# Designing a minibinder for a CheW-like protein

The target was a CheW-like domain-containing protein from Gammaproteobacteria.

Target sequence: MNPFALLVDIDRRSRAKALGIPQQVEVRRTWSGIGFRLGDVHLLSAMGEVREILEYPSLTRVPGAQEWVRGIANVRGNLLTIVDMNGFFFGKPTTIRNRTRVLELRHGGLAAGLVVDEVFGMRHFFDEDKTNDKPLTEEALMALMNGGYRQGDRIWGELNMYKLAEDPRFLHVAAQH

Starting binder: MTKEEIRDKQIELAKKIAEALLPDAGEIVDVQYFGVSDDEGQVVVNFESGEAVEVTFGDAKKVSPENVKVIILER

Computed backbone of the complex, before any changes:
Amino acid sequence: MNPFALLVDIDRRSRAKALGIPQQVEVRRTWSGIGFRLGDVHLLSAMGEVREILEYPSLTRVPGAQEWVRGIANVRGNLLTIVDMNGFFFGKPTTIRNRTRVLELRHGGLAAGLVVDEVFGMRHFFDEDKTNDKPLTEEALMALMNGGYRQGDRIWGELNMYKLAEDPRFLHVAAQH
Amino acid sequence: MTKEEIRDKQIELAKKIAEALLPDAGEIVDVQYFGVSDDEGQVVVNFESGEAVEVTFGDAKKVSPENVKVIILER
């Protein structure tokens, strides 16, 4: 850390202390994304692509929709189309459990909630962790990945939410009009 | 407090923390809320500069500066 950066860091910690914030304030220069699980596949969504992680909501079913469309949820006055991602990619519904979460995706005019098996929160990776390798899974899911990040023995696939939001099969479901 | 009231207060506190830590980063351009588990919540506050502040609440049902972890994310 250069001397100027050190002075900025000391000033930031002093401000944090004055606010009663804990002494541990870290600075990181890493790639960051939300970690989640879909079946046995570990995935990442780049920071900023997912607005919120929600508990599985109460739903209104949509008659005639694809089986992987769980329904419509009202989240703080806003309607989200709830899409079962295991159903979409693997042809089988997600088993809803206490750890089941919904990733709120907003992209252009699209408002969708993506049902996933588990969420691990914000994950941080160094540049040397980046790899062109992808976790092995269904080709349709692998096609939506920007490679991945290696951490220990695991490869986390970086799911490109922009590509997903623009996929015709996904849009046909999420948009329904 | 309800879960929604806790969420709103955690967001409010995280924005205050972020603005105090990064006064020169410009305006807040986005806020994300991540209820990772029943025990832990995270808020990410994004600035015009491209810098962000990640605030993790060690008790997802409380709004207190005493048990937060703060990470400044630089680009």

Every structure and binding outcome here came from prediction, and none was measured.

1. The first mutant was Y33→F, in the binder's first strand. Y33 lay against target E52 and made backbone hydrogen bonds to R51 and I53. What the substitution produced was tighter predicted binding, and this mutant became the baseline. F33 kept the E52 and I53 contacts but lost the R51 bond, while binder G35 gained a backbone bond to I53. Removing the hydroxyl may have let the strands pair more comfortably.

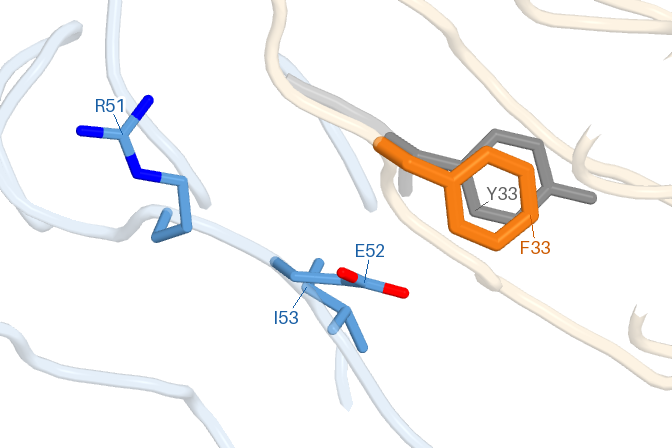
Y33→F beside target R51, E52 and I53, with the old side chain gray, the new one orange and target residues blue. Each close-up shows one of several predicted models, with close polar atoms joined by dashes; the description keeps to bonds found in a majority of the models.

2. Next came A20→K in the helix and A52→F in strand 3. A20 touched target L19 and hydrogen-bonded to R15 through its backbone, while A52 grazed M47. The pair sharply reduced predicted affinity. K20 still met L19 and F52 rested on M47, but the bond between binder G35 and target I53 disappeared. The added bulk at either site may have nudged the binder out of place.

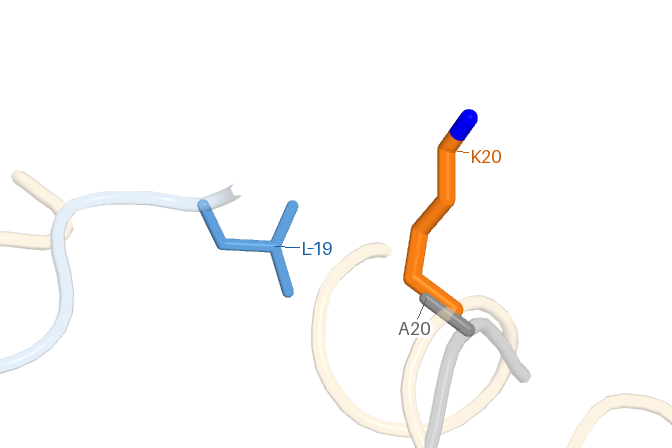
A20→K beside target L19.

3. R7→K changed a helix residue that formed a salt bridge with target E52 and lay against R76, despite their like charges. My read of the prediction: probably a large loss in affinity. The mutant had no reliable docking position. Lysine kept the charge, so arginine's reach and flat guanidinium group likely mattered.

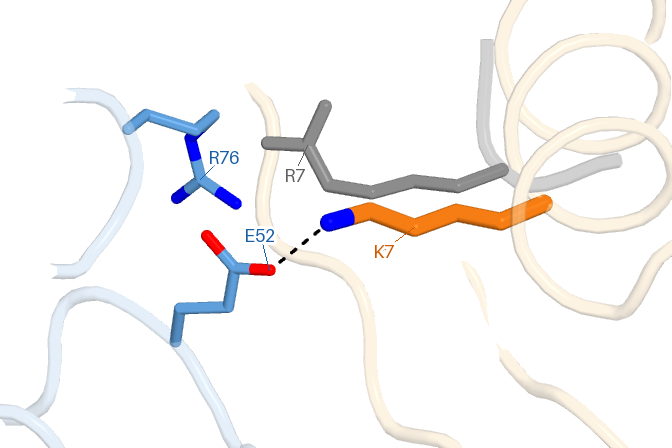
R7→K with target E52 and R76.

4. G35→S added a side chain in strand 1, where the glycine backbone hydrogen-bonded to target I53 and R101. The result was tighter modelled binding and a new baseline. Serine kept the same bonds, so the contacts did not explain the gain. Being less flexible than glycine, it may have steadied the strand.

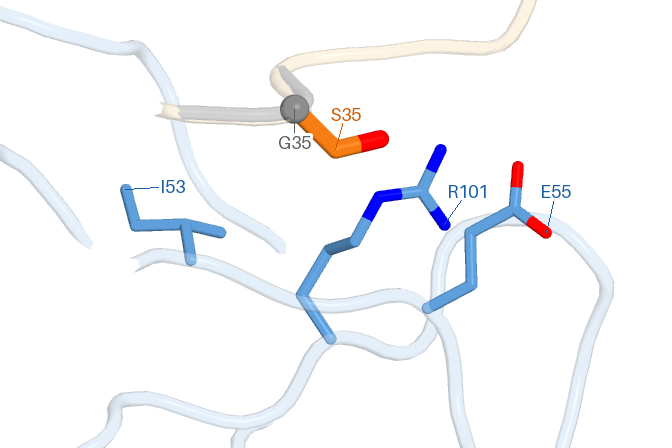
G35→S with target I53, E55 and R101.

5. E66→T altered a loop residue that brushed target G20 and P22. The substitution was about neutral for predicted affinity and was not kept. Threonine brushed the same residues, and binder V36 picked up target V119. This loop position probably contributed little with either side chain.

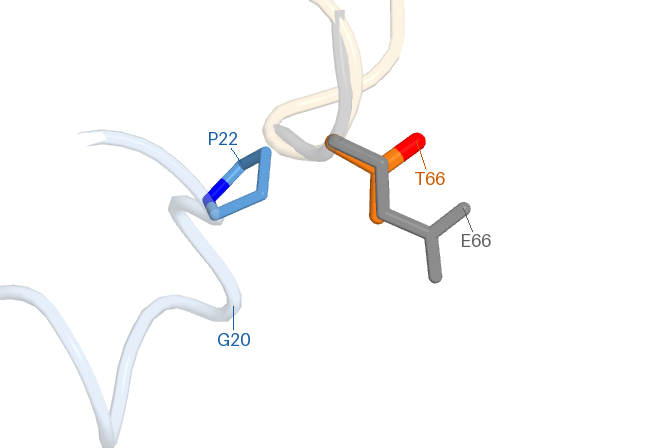
E66→T near target G20 and P22.

6. I72→E fell in strand 4, where isoleucine nestled against target R12, V25 and V27 and its backbone paired with E26 and R28. I read the computed result as a probable steep drop in affinity. No dependable complex emerged. Even with R12 nearby, burying a charge against valines was likely too costly.

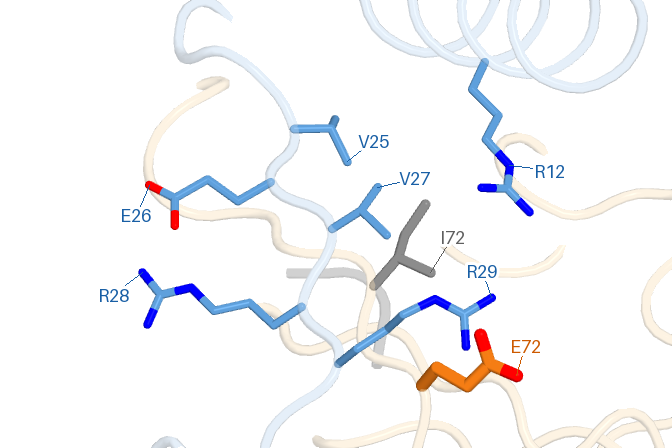
I72→E, overlaid on the earlier design's pose, with target R12, V25, E26, V27, R28 and R29.

7. This mutant combined I17→L in the helix with I71→L in strand 4. I17 touched target I21, and I71 touched E26 and R28. Together they produced weaker predicted binding. L17 traded I21 for L19, while L71 kept its neighbors and added H124. Losing the I21 contact or isoleucine's preference for strands could have been responsible, but the pair left that open.

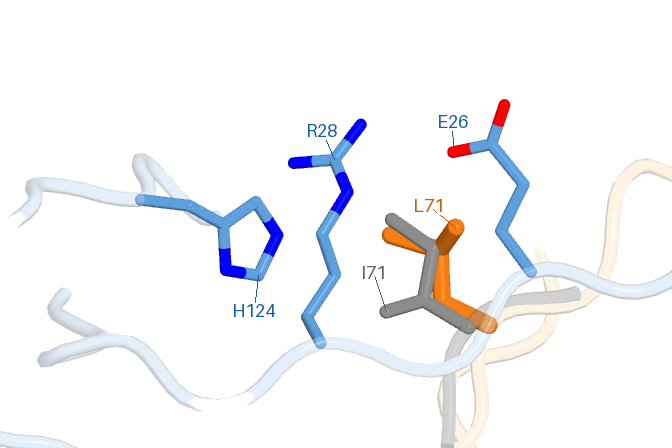
I71→L with target E26, R28 and H124.

8. R7→Q put a neutral amide in place of the helix arginine that met target E52 and R76. The substitution greatly reduced modelled affinity. Q7 found no lasting partner, binder E4 lost its salt bridge to R76, and binder F33 came off E52. Taken with the lysine result, this suggested that arginine held the whole patch together.

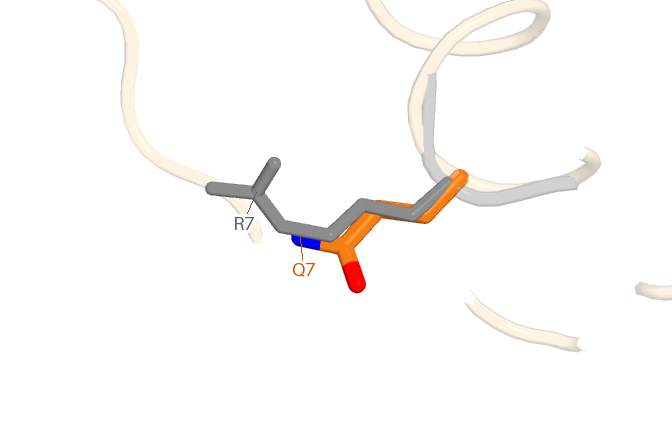
R7→Q, with the old binder overlaid on the new pose and no target residue close enough to draw.

9. E4→R reversed the charge of a helix residue that was salt-bridged to target R76. My reading of the prediction was a likely major loss of affinity. The binder could not be placed with any certainty, plausibly because attraction had become repulsion where binder R7 already sat close to R76.

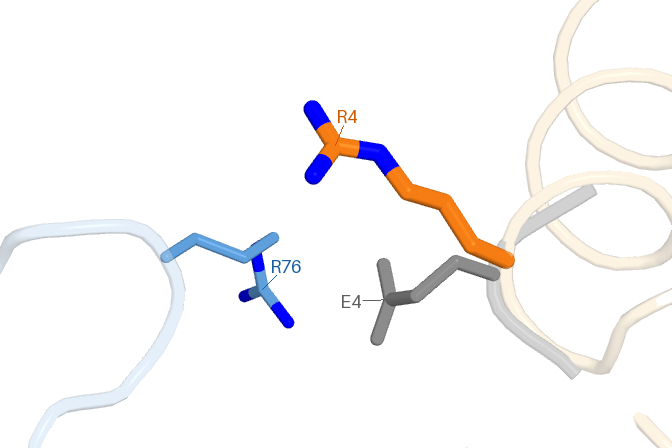
E4→R beside target R76.

10. L22→H, in a loop, arrived with E74→Y in strand 4. L22 only skimmed target R12, whereas E74 formed salt bridges with R12 and R29, touched V27 and paired with the R28 backbone. What they produced was weaker computed binding. H22 made no stable contact, and Y74 kept the packing and backbone bond without the salt bridges. The missing charge seemed the likelier cause, though it was not tested alone.

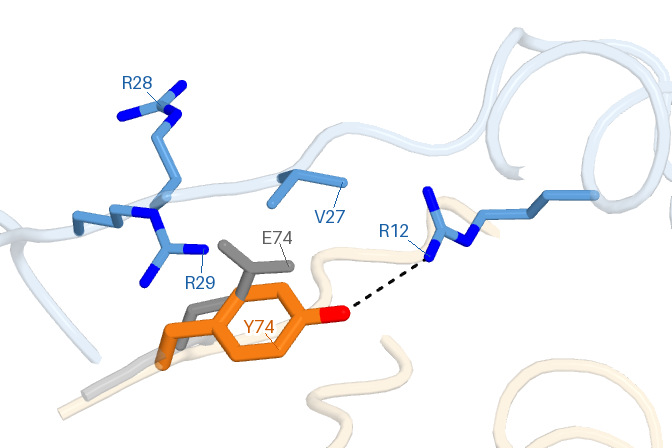
E74→Y with target R12, V27, R28 and R29.

11. Q32→M and V36→L both sat in strand 1. Q32 hydrogen-bonded to the backbone of target V50, and V36 rested on F120 and G121. The substitutions cut predicted affinity severely. M32 exchanged its hydrogen bond for contact with M47, L36 lost F120, and binder D38 lost a salt bridge to target R101. Either the missing polar group or leucine's different shape could have disturbed the fit.

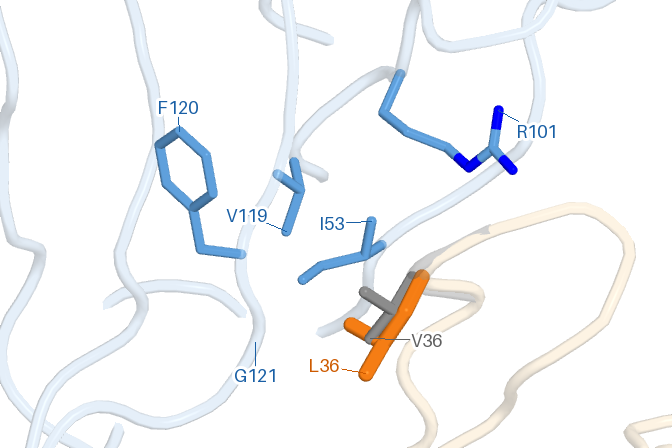
V36→L with target I53, R101, V119, F120 and G121.

12. I71→R replaced the strand 4 isoleucine lying across target E26 and R28. My read of the model: probably far lower affinity. R71 touched target H124 instead, while binder I72 lost its backbone bond to R28 and binder E74 its salt bridge to R12. A positive charge beside target R28 may have pried the strand's end loose.

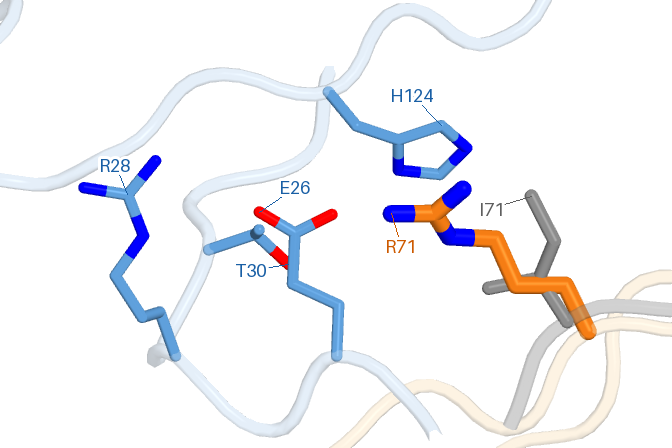
I71→R with target E26, R28, T30 and H124.

13. V68→T and V70→P changed strand 4 together. Both valines touched target I21, and V70 also met V25 and paired with the E26 backbone. The outcome was much weaker predicted binding. The binder docked differently, and neither new residue held a consistent contact. Proline was the natural suspect, since it lacks the backbone NH used in strand pairing.

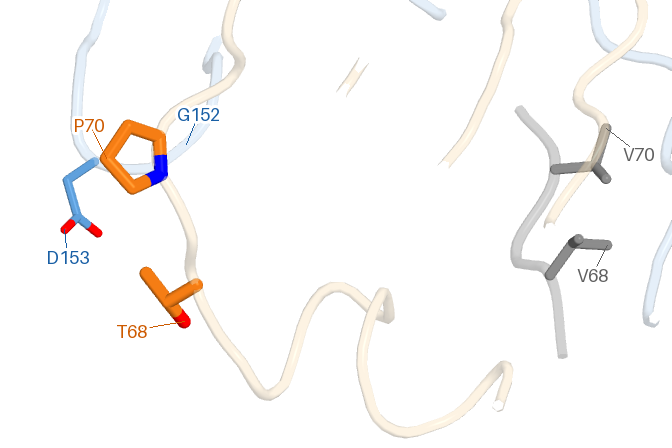
V70→P and V68→T, with the old binder overlaid on the new pose, near target G152 and D153.

14. V68→T appeared again, now with G41→D in strand 2. V68 leaned on target I21, and G41 had no regular target partner. The pair enhanced predicted affinity and was carried into the baseline, which pointed further to proline as the previous mutant's problem. D41 stayed unengaged, and T68 only grazed I21 and P22. Binder V36 and L73 gained contact with target V119 and R28, respectively, and binder K69 no longer sat near the like-charged R28. Each of those shifts had also occurred in discarded mutants, so the cause remained unclear.

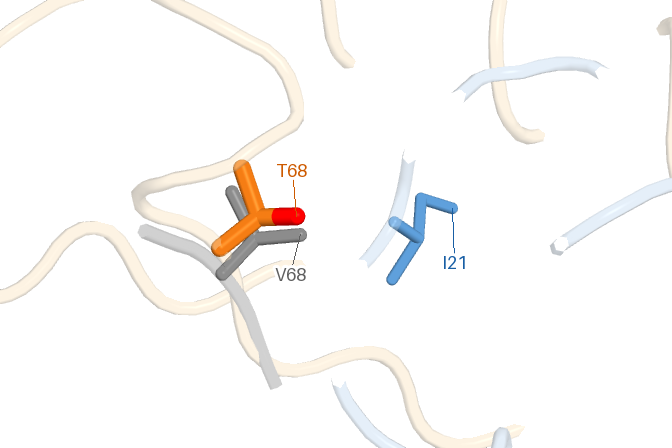
V68→T beside target I21.

15. V36→W put a large aromatic ring in strand 1, where valine lay on target V119, F120 and G121. I took the prediction to mean a probable heavy loss of affinity. Tryptophan reached target I34, I53 and M122 but left F120, and binder Q42 and V44 lost their hold on M122. As the leucine mutant had hinted, this site seemed to suit a small side chain.

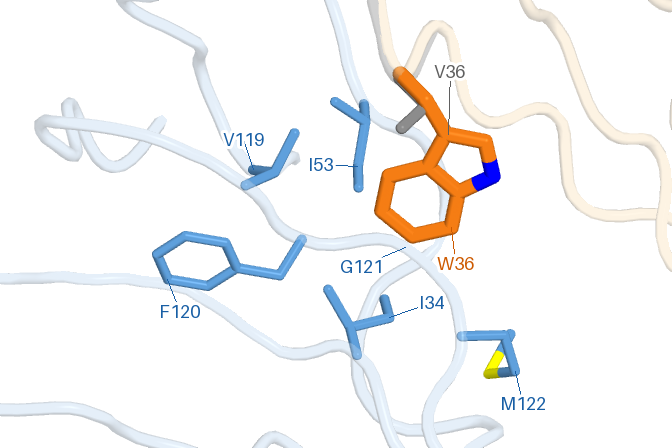
V36→W with target I34, I53, V119, F120, G121 and M122.

16. V70→I lengthened the strand 4 residue that touched target I21 and V25 and paired with E26. It left modelled binding essentially unaltered, and the baseline stayed. Isoleucine preserved all those contacts, probably because it shares valine's β-branched, hydrophobic character.

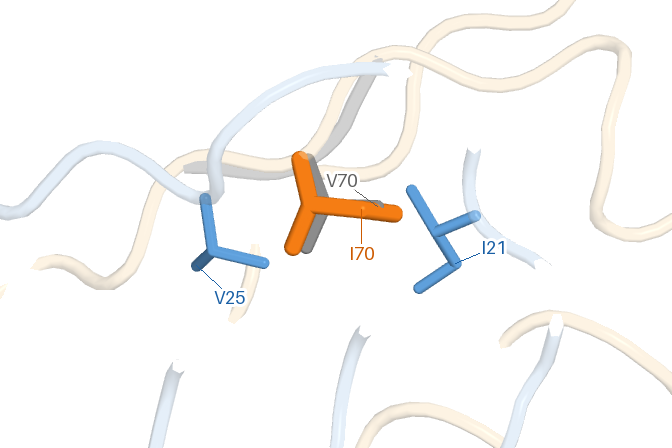
V70→I with target I21 and V25.

The best design was mutant 14, which carried Y33→F, G35→S, G41→D and V68→T. Its interface was modelled with confidence, and its predicted binding was far better than the starting binder's.

Final binder: MTKEEIRDKQIELAKKIAEALLPDAGEIVDVQFFSVSDDEDQVVVNFESGEAVEVTFGDAKKVSPENTKVIILER

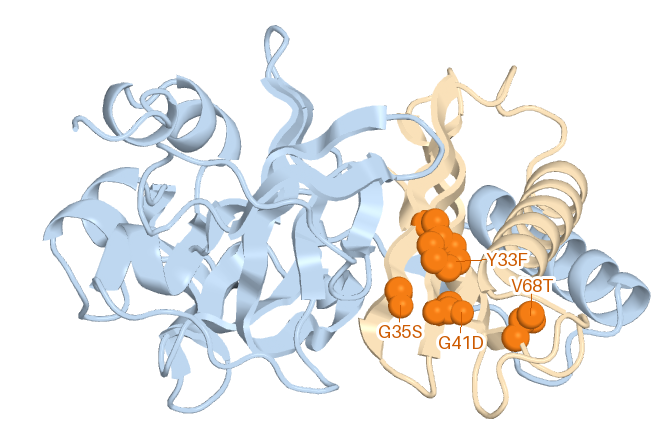
The final complex, with the target pale blue, the binder pale orange and the side chains that differ from the start as orange spheres.

For this target, the predictions favored a binder that paired backbones at two sites: strand 1 with target I53, and strand 4 with target E26 and R28. In strand 1, they preferred phenylalanine to tyrosine at 33, serine to glycine at 35, and a compact valine at 36. In strand 4, they favored valine or isoleucine at 70 and isoleucine at 71 and 72. T68 and D41 helped as a pair, with their separate effects unknown.

Around those strands, the predictions favored matched charges: binder E4 against target R76, arginine specifically at 7 against target E52, and probably binder E74 against target R12 and R29. They argued against reversing the charge at 4, shortening R7, crowding position 36, putting arginine at 71 or glutamate at 72, and most likely against interrupting the strand with proline at 70.